The target is a putative pterin-4-alpha-carbinolamine dehydratase from unclassified Cyanobacteriota; the sequence shown may be one domain of it.

Target sequence: MGLLWGVGQFLIGVPSALAEGLEPLSADQVAEQMESLSGWRRDGQQIFCTYRFEDFVASVDFVNQLVAPAEAAAHHPDLAIAYNQVTVRLTTHDAGGLTAQDFALARTVEPIAAALAVVPTCLTD
Starting minibinder, 63 residues: PPYPPWDDDVDYNVVIEGLDMDDDEERRAFEQLVRNFRDWFGDDVEIRYDPDNDVRYIRRRRR

Predicted complex (target, then binder):
């Protein structure tokens, strides 16, 4: 009976898909994911990027542009507007660290920021 | 600048520093941001003011 293949689920091992979205990435996995981003930095269990805009109004416009993508991803950044700068911080609070969702959203943020920021990359110290 | 506080009752947090409410353009931009969040999230939106740090938060309450 080919339709009952699920009966063999007595096998040892939980499918990786059940844990994939909820487990923090290892340090090596984080380092690999960081290579796919332009200028983002790590702060403990968060990654962040600060973009500079022309003024406060432009900073607000950038934050408005992020609402739809965050809703589509069902994952939301922490945002800080300071004058003409916006810091985007990503972590997965329910996982206690960084997950694939954080990096996927960061990659979605980059082209939006590049279209609006004074320079298309993160501020550096 | 202060980081957004984590709160188990909140799943979206925007921290706003450097807003000059006496500047008409900045005030209107902030008010429009609040309206946009309310349009997206309805009654789940909370606005908080932290007078000690002169910081405003636009937050979505976790359902």
């Amino acid at each position: 009976m080919g339709l009952l293949w699920g009966v063999g689920q007595f096998l040892i091992g939980v499918p990786s898909a059940l844990a994939e979205g909820l487990e923090p990435l290892s340090a090596d996995q984080v380092a690999e994911q960081m290579e796919s981003l332009s200028g983002w930095r790590r702060d403990g269990q968060q990654i962040f990027c600060t973009y500079r805009f022309e003024d406060f109004v432009a900073s607000v416009d950038f934050v408005n542009q992020l609402v739809a993508p965050a809703e589509a991803a069902a994952h939301h950044p922490d945002l800080a507007i300071a004058y003409n700068q916006v810091t985007v911080r990503l972590t997965t609070h329910d996982a206690g660290g960084l997950t694939a969702q954080d990096f996927a959203l960061a990659r979605t943020v980059e082209p939006i920021a590049a279209a609006l920021a004074v320079v298309p990359t993160c501020l550096t110290d | 600048p202060p980081y957004p506080p984590w709160d188990d009752d909140v799943d979206y947090n925007v921290v706003i520093e450097g807003l000059d409410m006496d500047d008409d353009e900045e005030r209107r931009a902030f008010e429009q941001l609040v309206r946009n969040f309310r349009d997206w999230f309805g009654d789940d939106v909370e606005i908080r003011y932290d007078p000690d740090n002169d910081v405003r938060y636009i937050r979505r309450r976790r359902r």

Every structure and every binding result described here comes out of a model; none has been measured.

The first round makes two substitutions in the binder, E17→D + R60→F, and is predicted to be harmless: binding stays about level, and the starting design remains the current lead. E17 lies on the binder's first strand, where its backbone hydrogen-bonds with the target's I81 and Y83. D17 keeps those bonds but loses the side-chain contact with the target's A82. R60, on the third strand, gives up more: a salt bridge with the target's E71 and a hydrogen bond to its H76, with F60 settling on nothing in their place. The contacts don't show why so visible a loss costs so little.

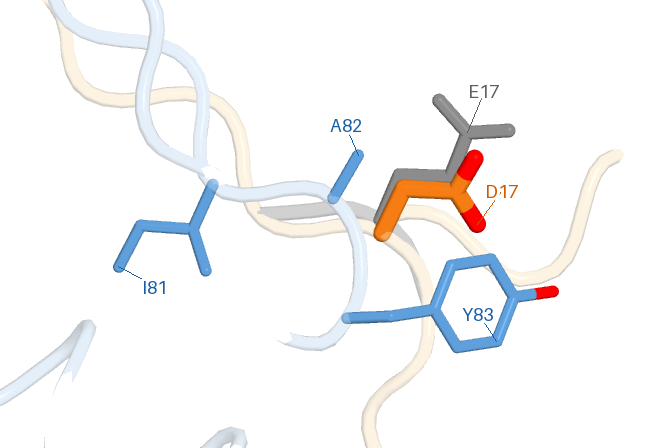
Close-up of E17→D with the target's I81, A82 and Y83; the old side chain is gray, the new one orange and the target's residues blue. The close-ups each come from a single predicted structure, whose polar contacts are dashed; the text goes by what most predictions agree on, which may be fewer bonds.

The next round combines W6→Q + A29→M + W40→L + R62→K, and is a poorer predicted binder than the current lead, which stays in place. In the loop before the first strand, W6 rests on the target's H93, while Q6 makes only slight contact there and with Q46. On the first helix, M29 keeps the target's V57 and V60 and adds D61, but L40 holds only V67 where W40 also covers A68 and E71. K62 loses a marginal contact with D94. The likeliest reason is the aromatic surface lost at positions 6 and 40, though the round cannot separate them.

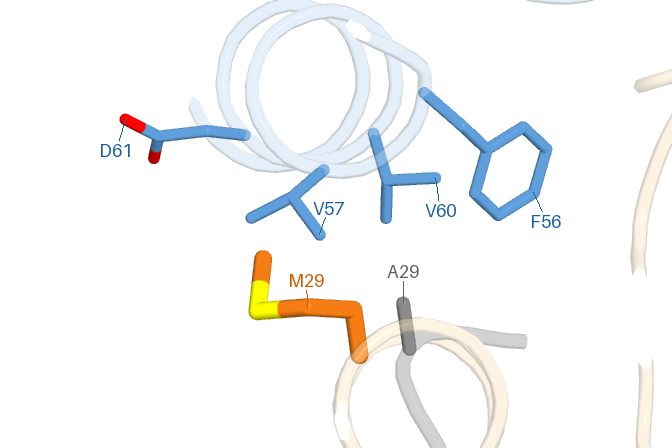
Close-up of A29→M with the target's F56, V57, V60 and D61.

Then come P2→I + V15→A + E17→P, and this version is a better predicted binder. It becomes the current lead, and all three substitutions carry forward. I2, in the N-terminal loop, has no lasting contact with the target, just like P2 before it. On the first strand, A15 keeps the backbone hydrogen bonds with the target's L79 and I81 and still touches A80. P17 keeps A82 but loses the backbone bonds to I81 and Y83. Elsewhere, the binder's Y12 reaches the target's A70, V14 reaches I81, and Q32 hydrogen-bonds to N64. These added contacts may outweigh the lost backbone bonds, but which substitution brings them is not resolved.

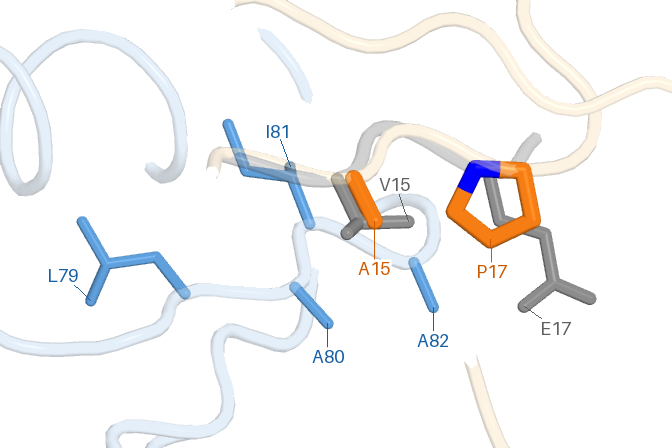
Close-up of V15→A and E17→P with the target's L79, A80, I81 and A82.

The following round tries I16→V + P17→D + F41→Y. Predicted binding is essentially unchanged, so the current lead stays. V16, on the first strand, keeps the target's F56 but loses I81. D17 regains the backbone bonds to I81 and Y83 while giving up A82. Y41, on the first helix, still lies against V67 and E71 and adds a hydrogen bond to E71. Small losses appear at the binder's V14, A29 and N36. Gains and losses plausibly cancel here, which would suit the level result.

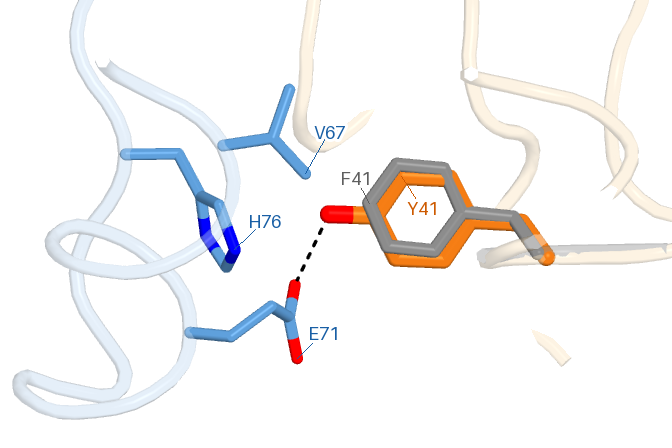
Close-up of F41→Y with the target's V67, E71 and H76.

A15→F + P17→Y + W40→S + R62→N is predicted to be strongly harmful, and the current lead is kept. The strand looks well connected: F15 keeps its backbone bonds and touches the target's D78 as well as A80, and Y17 recovers a backbone bond with I81 while holding A82. The helix does not. S40 loses all of W40's contact with V67, A68 and E71. N62, in the C-terminal loop, loses R62's salt bridge with D94, and Q32 loses its bond to N64. A small polar serine cannot replace tryptophan's broad aromatic face, which probably accounts for part of the drop.

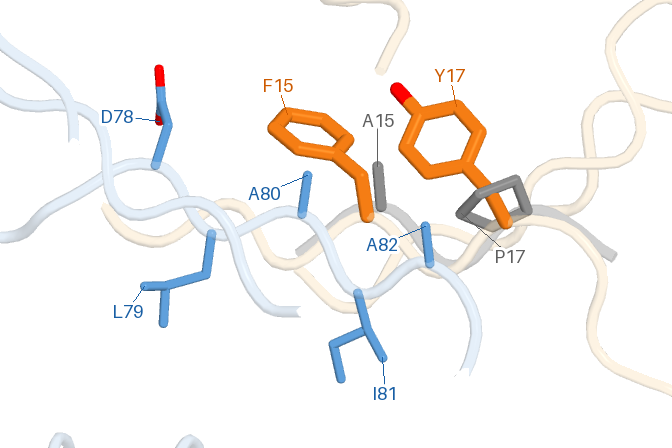
Close-up of A15→F and P17→Y with the target's D78, L79, A80, I81 and A82.

In the next round the substitutions are A15→I + W40→A + I47→Y, and a large predicted loss follows; nothing is carried forward. I15 reproduces A15's contacts with the target's L79, A80 and I81. Position 47, on the second strand, has no lasting target contact with either residue. A40, however, leaves V67, A68 and E71 uncovered. V14 also loses V63, and Q32 loses N64, while G18 gains a backbone hydrogen bond to Y83. The missing aromatic bulk at 40 is again the plainest suspect, but a larger residue at 15 accompanies it here as in the round before, so the two are not separated.

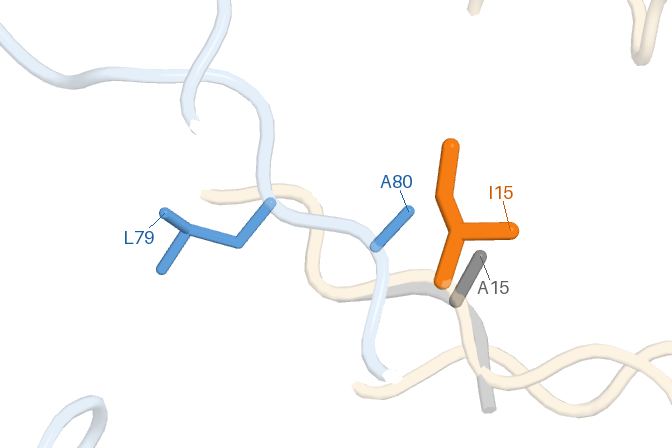
Close-up of A15→I with the target's L79 and A80.

D11→N + Y12→R, both in the loop leading into the first strand, is predicted to diminish binding severely, and the current lead stands. Y12 lies against the target's A70, H76 and P77. R12 keeps only H76, to which it adds a hydrogen bond. D11's slight contact with H76 becomes an equally slight one with D78. The binder's V14, A15 and Q32 also lose contacts, and W6 gains one with Q46. A charged arginine is probably a poor replacement for an aromatic ring beside alanine and proline, and one new hydrogen bond does not appear to make up for it.

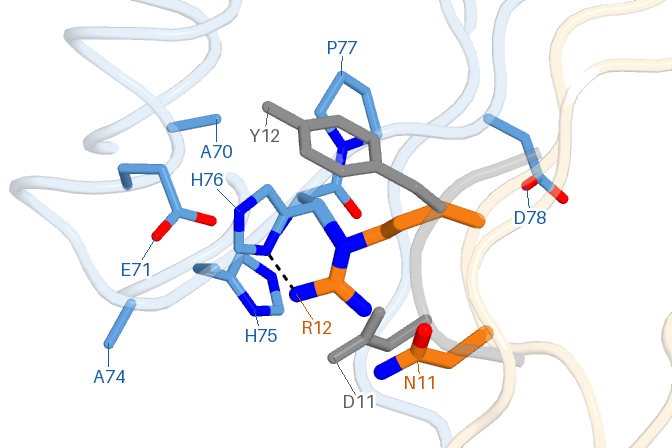
Close-up of D11→N and Y12→R with the target's A70, E71, A74, H75, H76, P77 and D78.

With A29→E + R60→M, the complex is predicted to be destabilized, plainly though not drastically, and the current lead remains. On the first helix, A29 sits among the target's F56, V57 and V60; E29 keeps the first two and loses V60. M60 has neither the salt bridge with E71 nor the hydrogen bond to H76 that R60 makes. G18 gains a backbone bond to Y83, and Q32 loses N64. A negative charge set among nonpolar side chains is a likely cost, but the loss of R60 may contribute too.

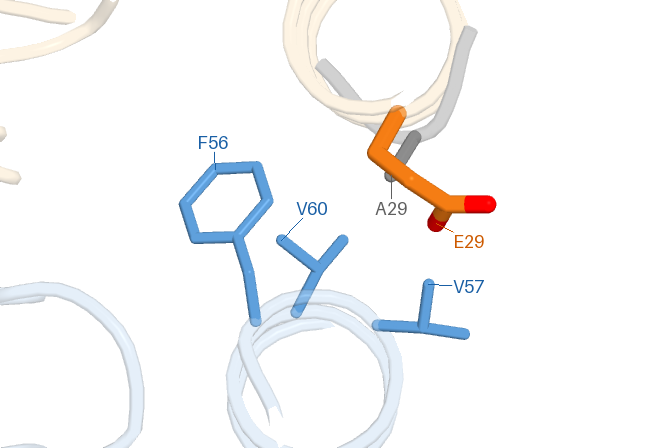
Close-up of A29→E with the target's F56, V57 and V60.

Three helix positions change next, F30→I + N36→I + F41→R, and the result is a far poorer predicted binder. The current lead is unchanged. In that lead, F30 grazes the target's F56, N36 touches and hydrogen-bonds to N64, and F41 lies on V67 and E71. The model does not place this variant reliably on the target, so its new contacts cannot be read. One plausible factor is that isoleucine has no polar group with which to answer N64.

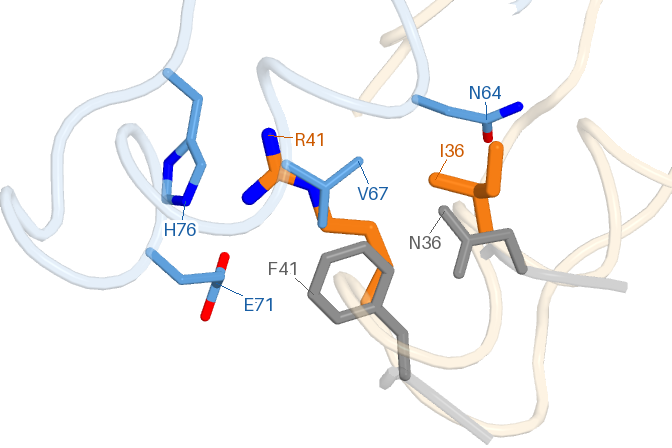
Close-up of N36→I and F41→R, with the variant laid onto the earlier design's pose, and the target's N64, V67, E71 and H76.

G18→N + N36→R + F37→W + F41→I also brings a large predicted loss, and the current lead holds. W37 gains ground by itself, adding the target's V63 and a hydrogen bond to N64 to F37's contact with V67. Around it, R36 touches N64 without the hydrogen bond, I41 keeps V67 but loses E71, and N18 loses a faint contact with Y83. Y12 bonds to E71 but leaves A70, while V14 and Q32 lose V63 and N64. The extra contacts at 37 evidently don't rescue the set, and no single substitution can be blamed.

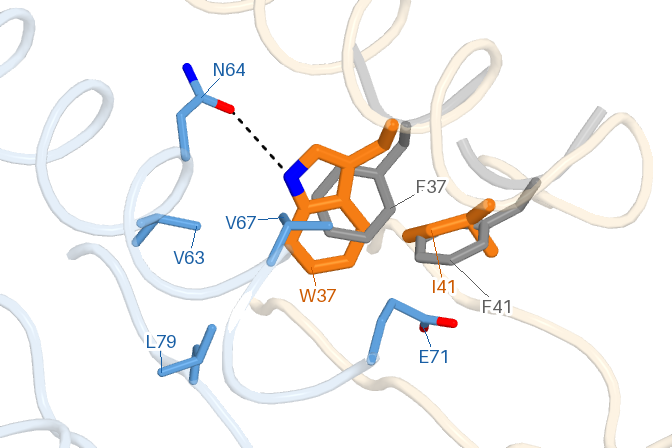
Close-up of F37→W and F41→I with the target's V63, N64, V67, E71 and L79.

W6→Y + Y12→M + E25→R + E26→Q is predicted to boost binding. It becomes the current lead, with all four substitutions kept. Y6 still rests on the target's H93. M12 gives up A70 and P77 but takes in L66 and V67 while holding H76. At the start of the first helix, E25 sits near the target's D55, a like charge; R25 makes only light contact with D55 and V57. Q26 keeps F56. D11 gains H76, while Y3 loses A80 and L33 loses V63. Removing the repulsion at 25 is a reasonable explanation, though M12's nonpolar contacts may matter as much.

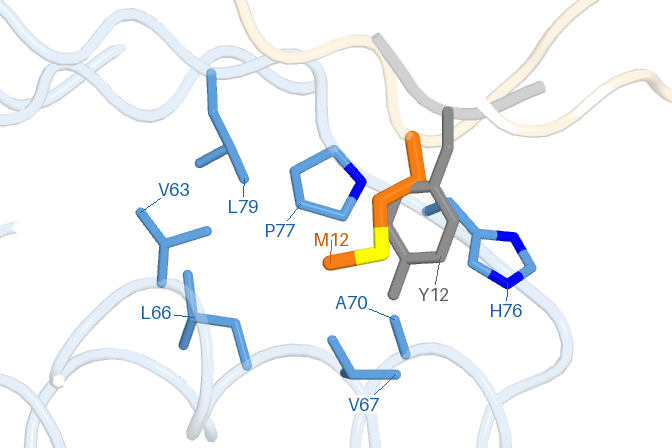
Close-up of Y12→M with the target's V63, L66, V67, A70, H76, P77 and L79.

The pair D24→E + R56→W gives a further predicted gain and becomes the current lead, both substitutions included. Position 24 is on the first helix and 56 on the third strand, and neither touches the target before or after. The one added contact is between the binder's M12 and the target's P77. That hardly explains the improvement; an effect within the binder itself is possible, but the contacts cannot show it.

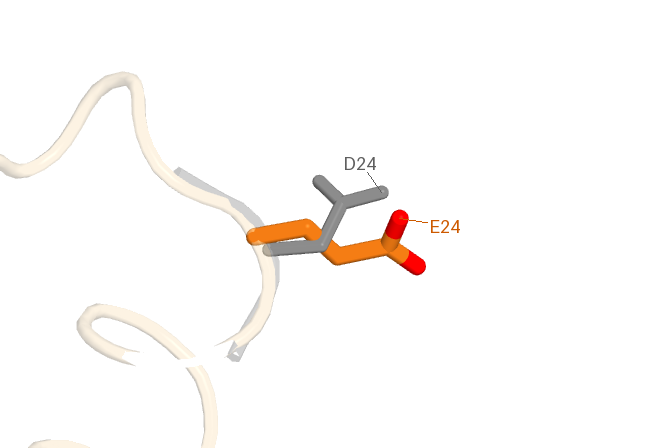
Close-up of D24→E; no target residue is close enough to be drawn.

D11→E + A15→V + A29→R + L33→F is predicted to be very harmful, so the current lead stays. Many local contacts look good: E11 hydrogen-bonds to the target's H76, V15 keeps its backbone bonds and touches A80, R29 forms a salt bridge with D61, and F33 adds V63 and N64 to L33's contact with V60. Yet R29 loses F56, N36 loses both its contact and its bond with N64, and F37 loses V67. Larger side chains at 29 and 33 may disturb how the helix sits, an inference that this mixed round cannot confirm.

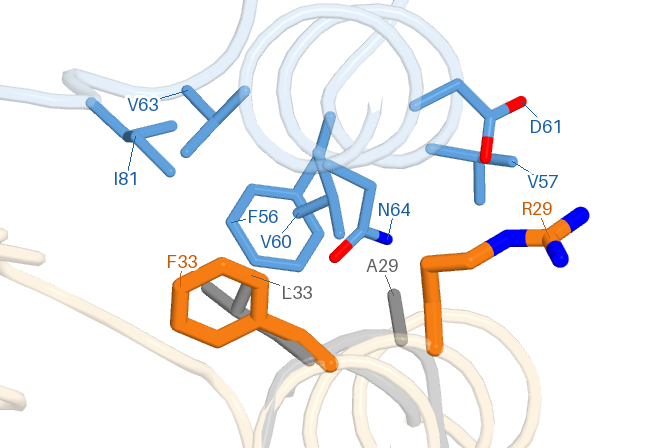
Close-up of A29→R and L33→F with the target's F56, V57, V60, D61, V63, N64 and I81.

On the first strand, V14→Y + I16→T makes a much poorer predicted binder, and the current lead is retained. Y14 keeps the target's V63 and L79 but loses I81; T16 keeps I81 but loses F56. The binder's D11 and M12 also lose contacts, with H76 and with L66 and V67, while Y3 gains A80. Threonine is smaller and more polar than isoleucine, so it probably suits this nonpolar patch less well, but Y14 could be equally responsible.

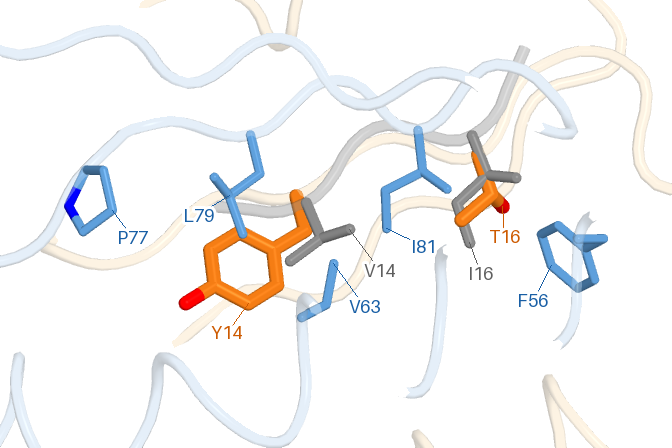
Close-up of V14→Y and I16→T with the target's F56, V63, P77, L79 and I81.

Next, L19→Y + A29→F + F37→M is predicted to weaken the complex greatly, and the current lead does not change. Y19, in the loop after the first strand, only grazes the target's F56, where L19 sits firmly. F29 keeps V57 and V60 but loses F56, and M37 has little left of F37's contact with V67. All three positions lose nonpolar contact, which fits the direction of the result without ranking them.

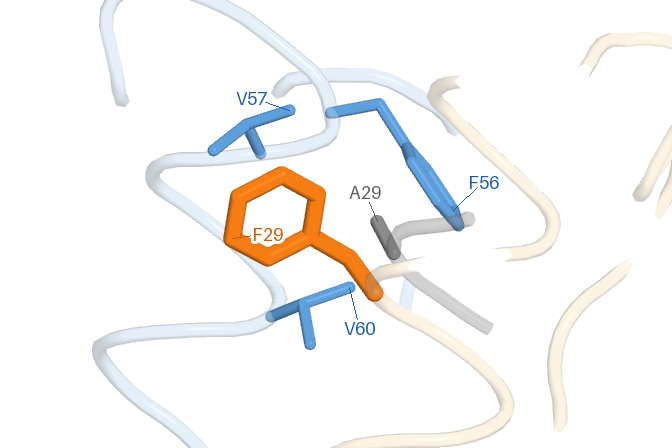
Close-up of A29→F with the target's F56, V57 and V60.

P4→A + N36→A produces another large predicted loss, and neither substitution is adopted. A4, in the N-terminal loop, loses P4's contact with the target's D78. A36 loses the hydrogen bond to N64 and nearly all contact with it. Y3 and A15 gain A80, and L33 gains V63, but M12 loses L66. Alanine has no polar side chain to pair with N64, a likely part of the cost.

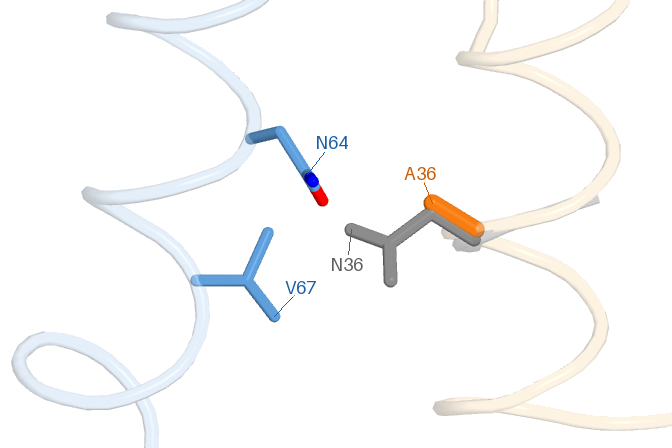
Close-up of N36→A with the target's N64 and V67.

The overall best is therefore the lead set by D24→E + R56→W, which also carries P2→I, V15→A, E17→P, W6→Y, Y12→M, E25→R and E26→Q. It is a far better predicted binder than the starting design, and its modelled interface is confident, now including a salt bridge between the binder's R25 and the target's D55.

Final design: PIYPPYDDDVDMNVAIPGLDMDDERQRRAFEQLVRNFRDWFGDDVEIRYDPDNDVWYIRRRRR

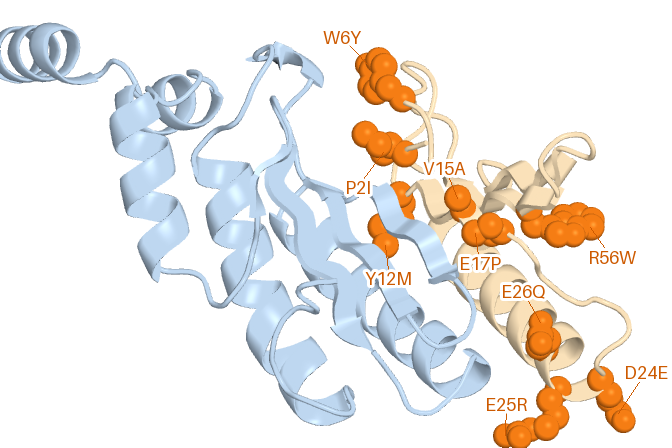
The whole final complex, with the target in pale blue, the binder in pale orange, and the side chains that differ from the start as orange spheres.

For this target, the predictions favor a binder whose first strand pairs with the target's L79 and I81 and whose first helix lies along F56 to E71. On the strand, they favor nonpolar V14 and I16, with V16 tolerated in a level round, and small A15, since F, I and V there all appear in much poorer sets. P17 works despite its lost backbone bonds, and D17 does about as well in mixed company. Before the strand, position 12 favors a nonpolar or aromatic side chain, M or Y, over arginine, and position 6 an aromatic one facing H93.

On the helix, W40 looks most valuable: every replacement, L, S or A, falls in a poorer round. F37 and F41 suit the surface around V67, with Y41 tolerated, and N36 suits N64 better than I, R or A. A29 is best left small and uncharged, as M, E, R and F all accompany losses. Near the target's D55, R25 is a more sensible choice than a negative charge. R60's polar contacts look useful but not clearly essential. Nearly all of these substitutions were tested in groups, so each preference is a lead to test singly, not a settled rule.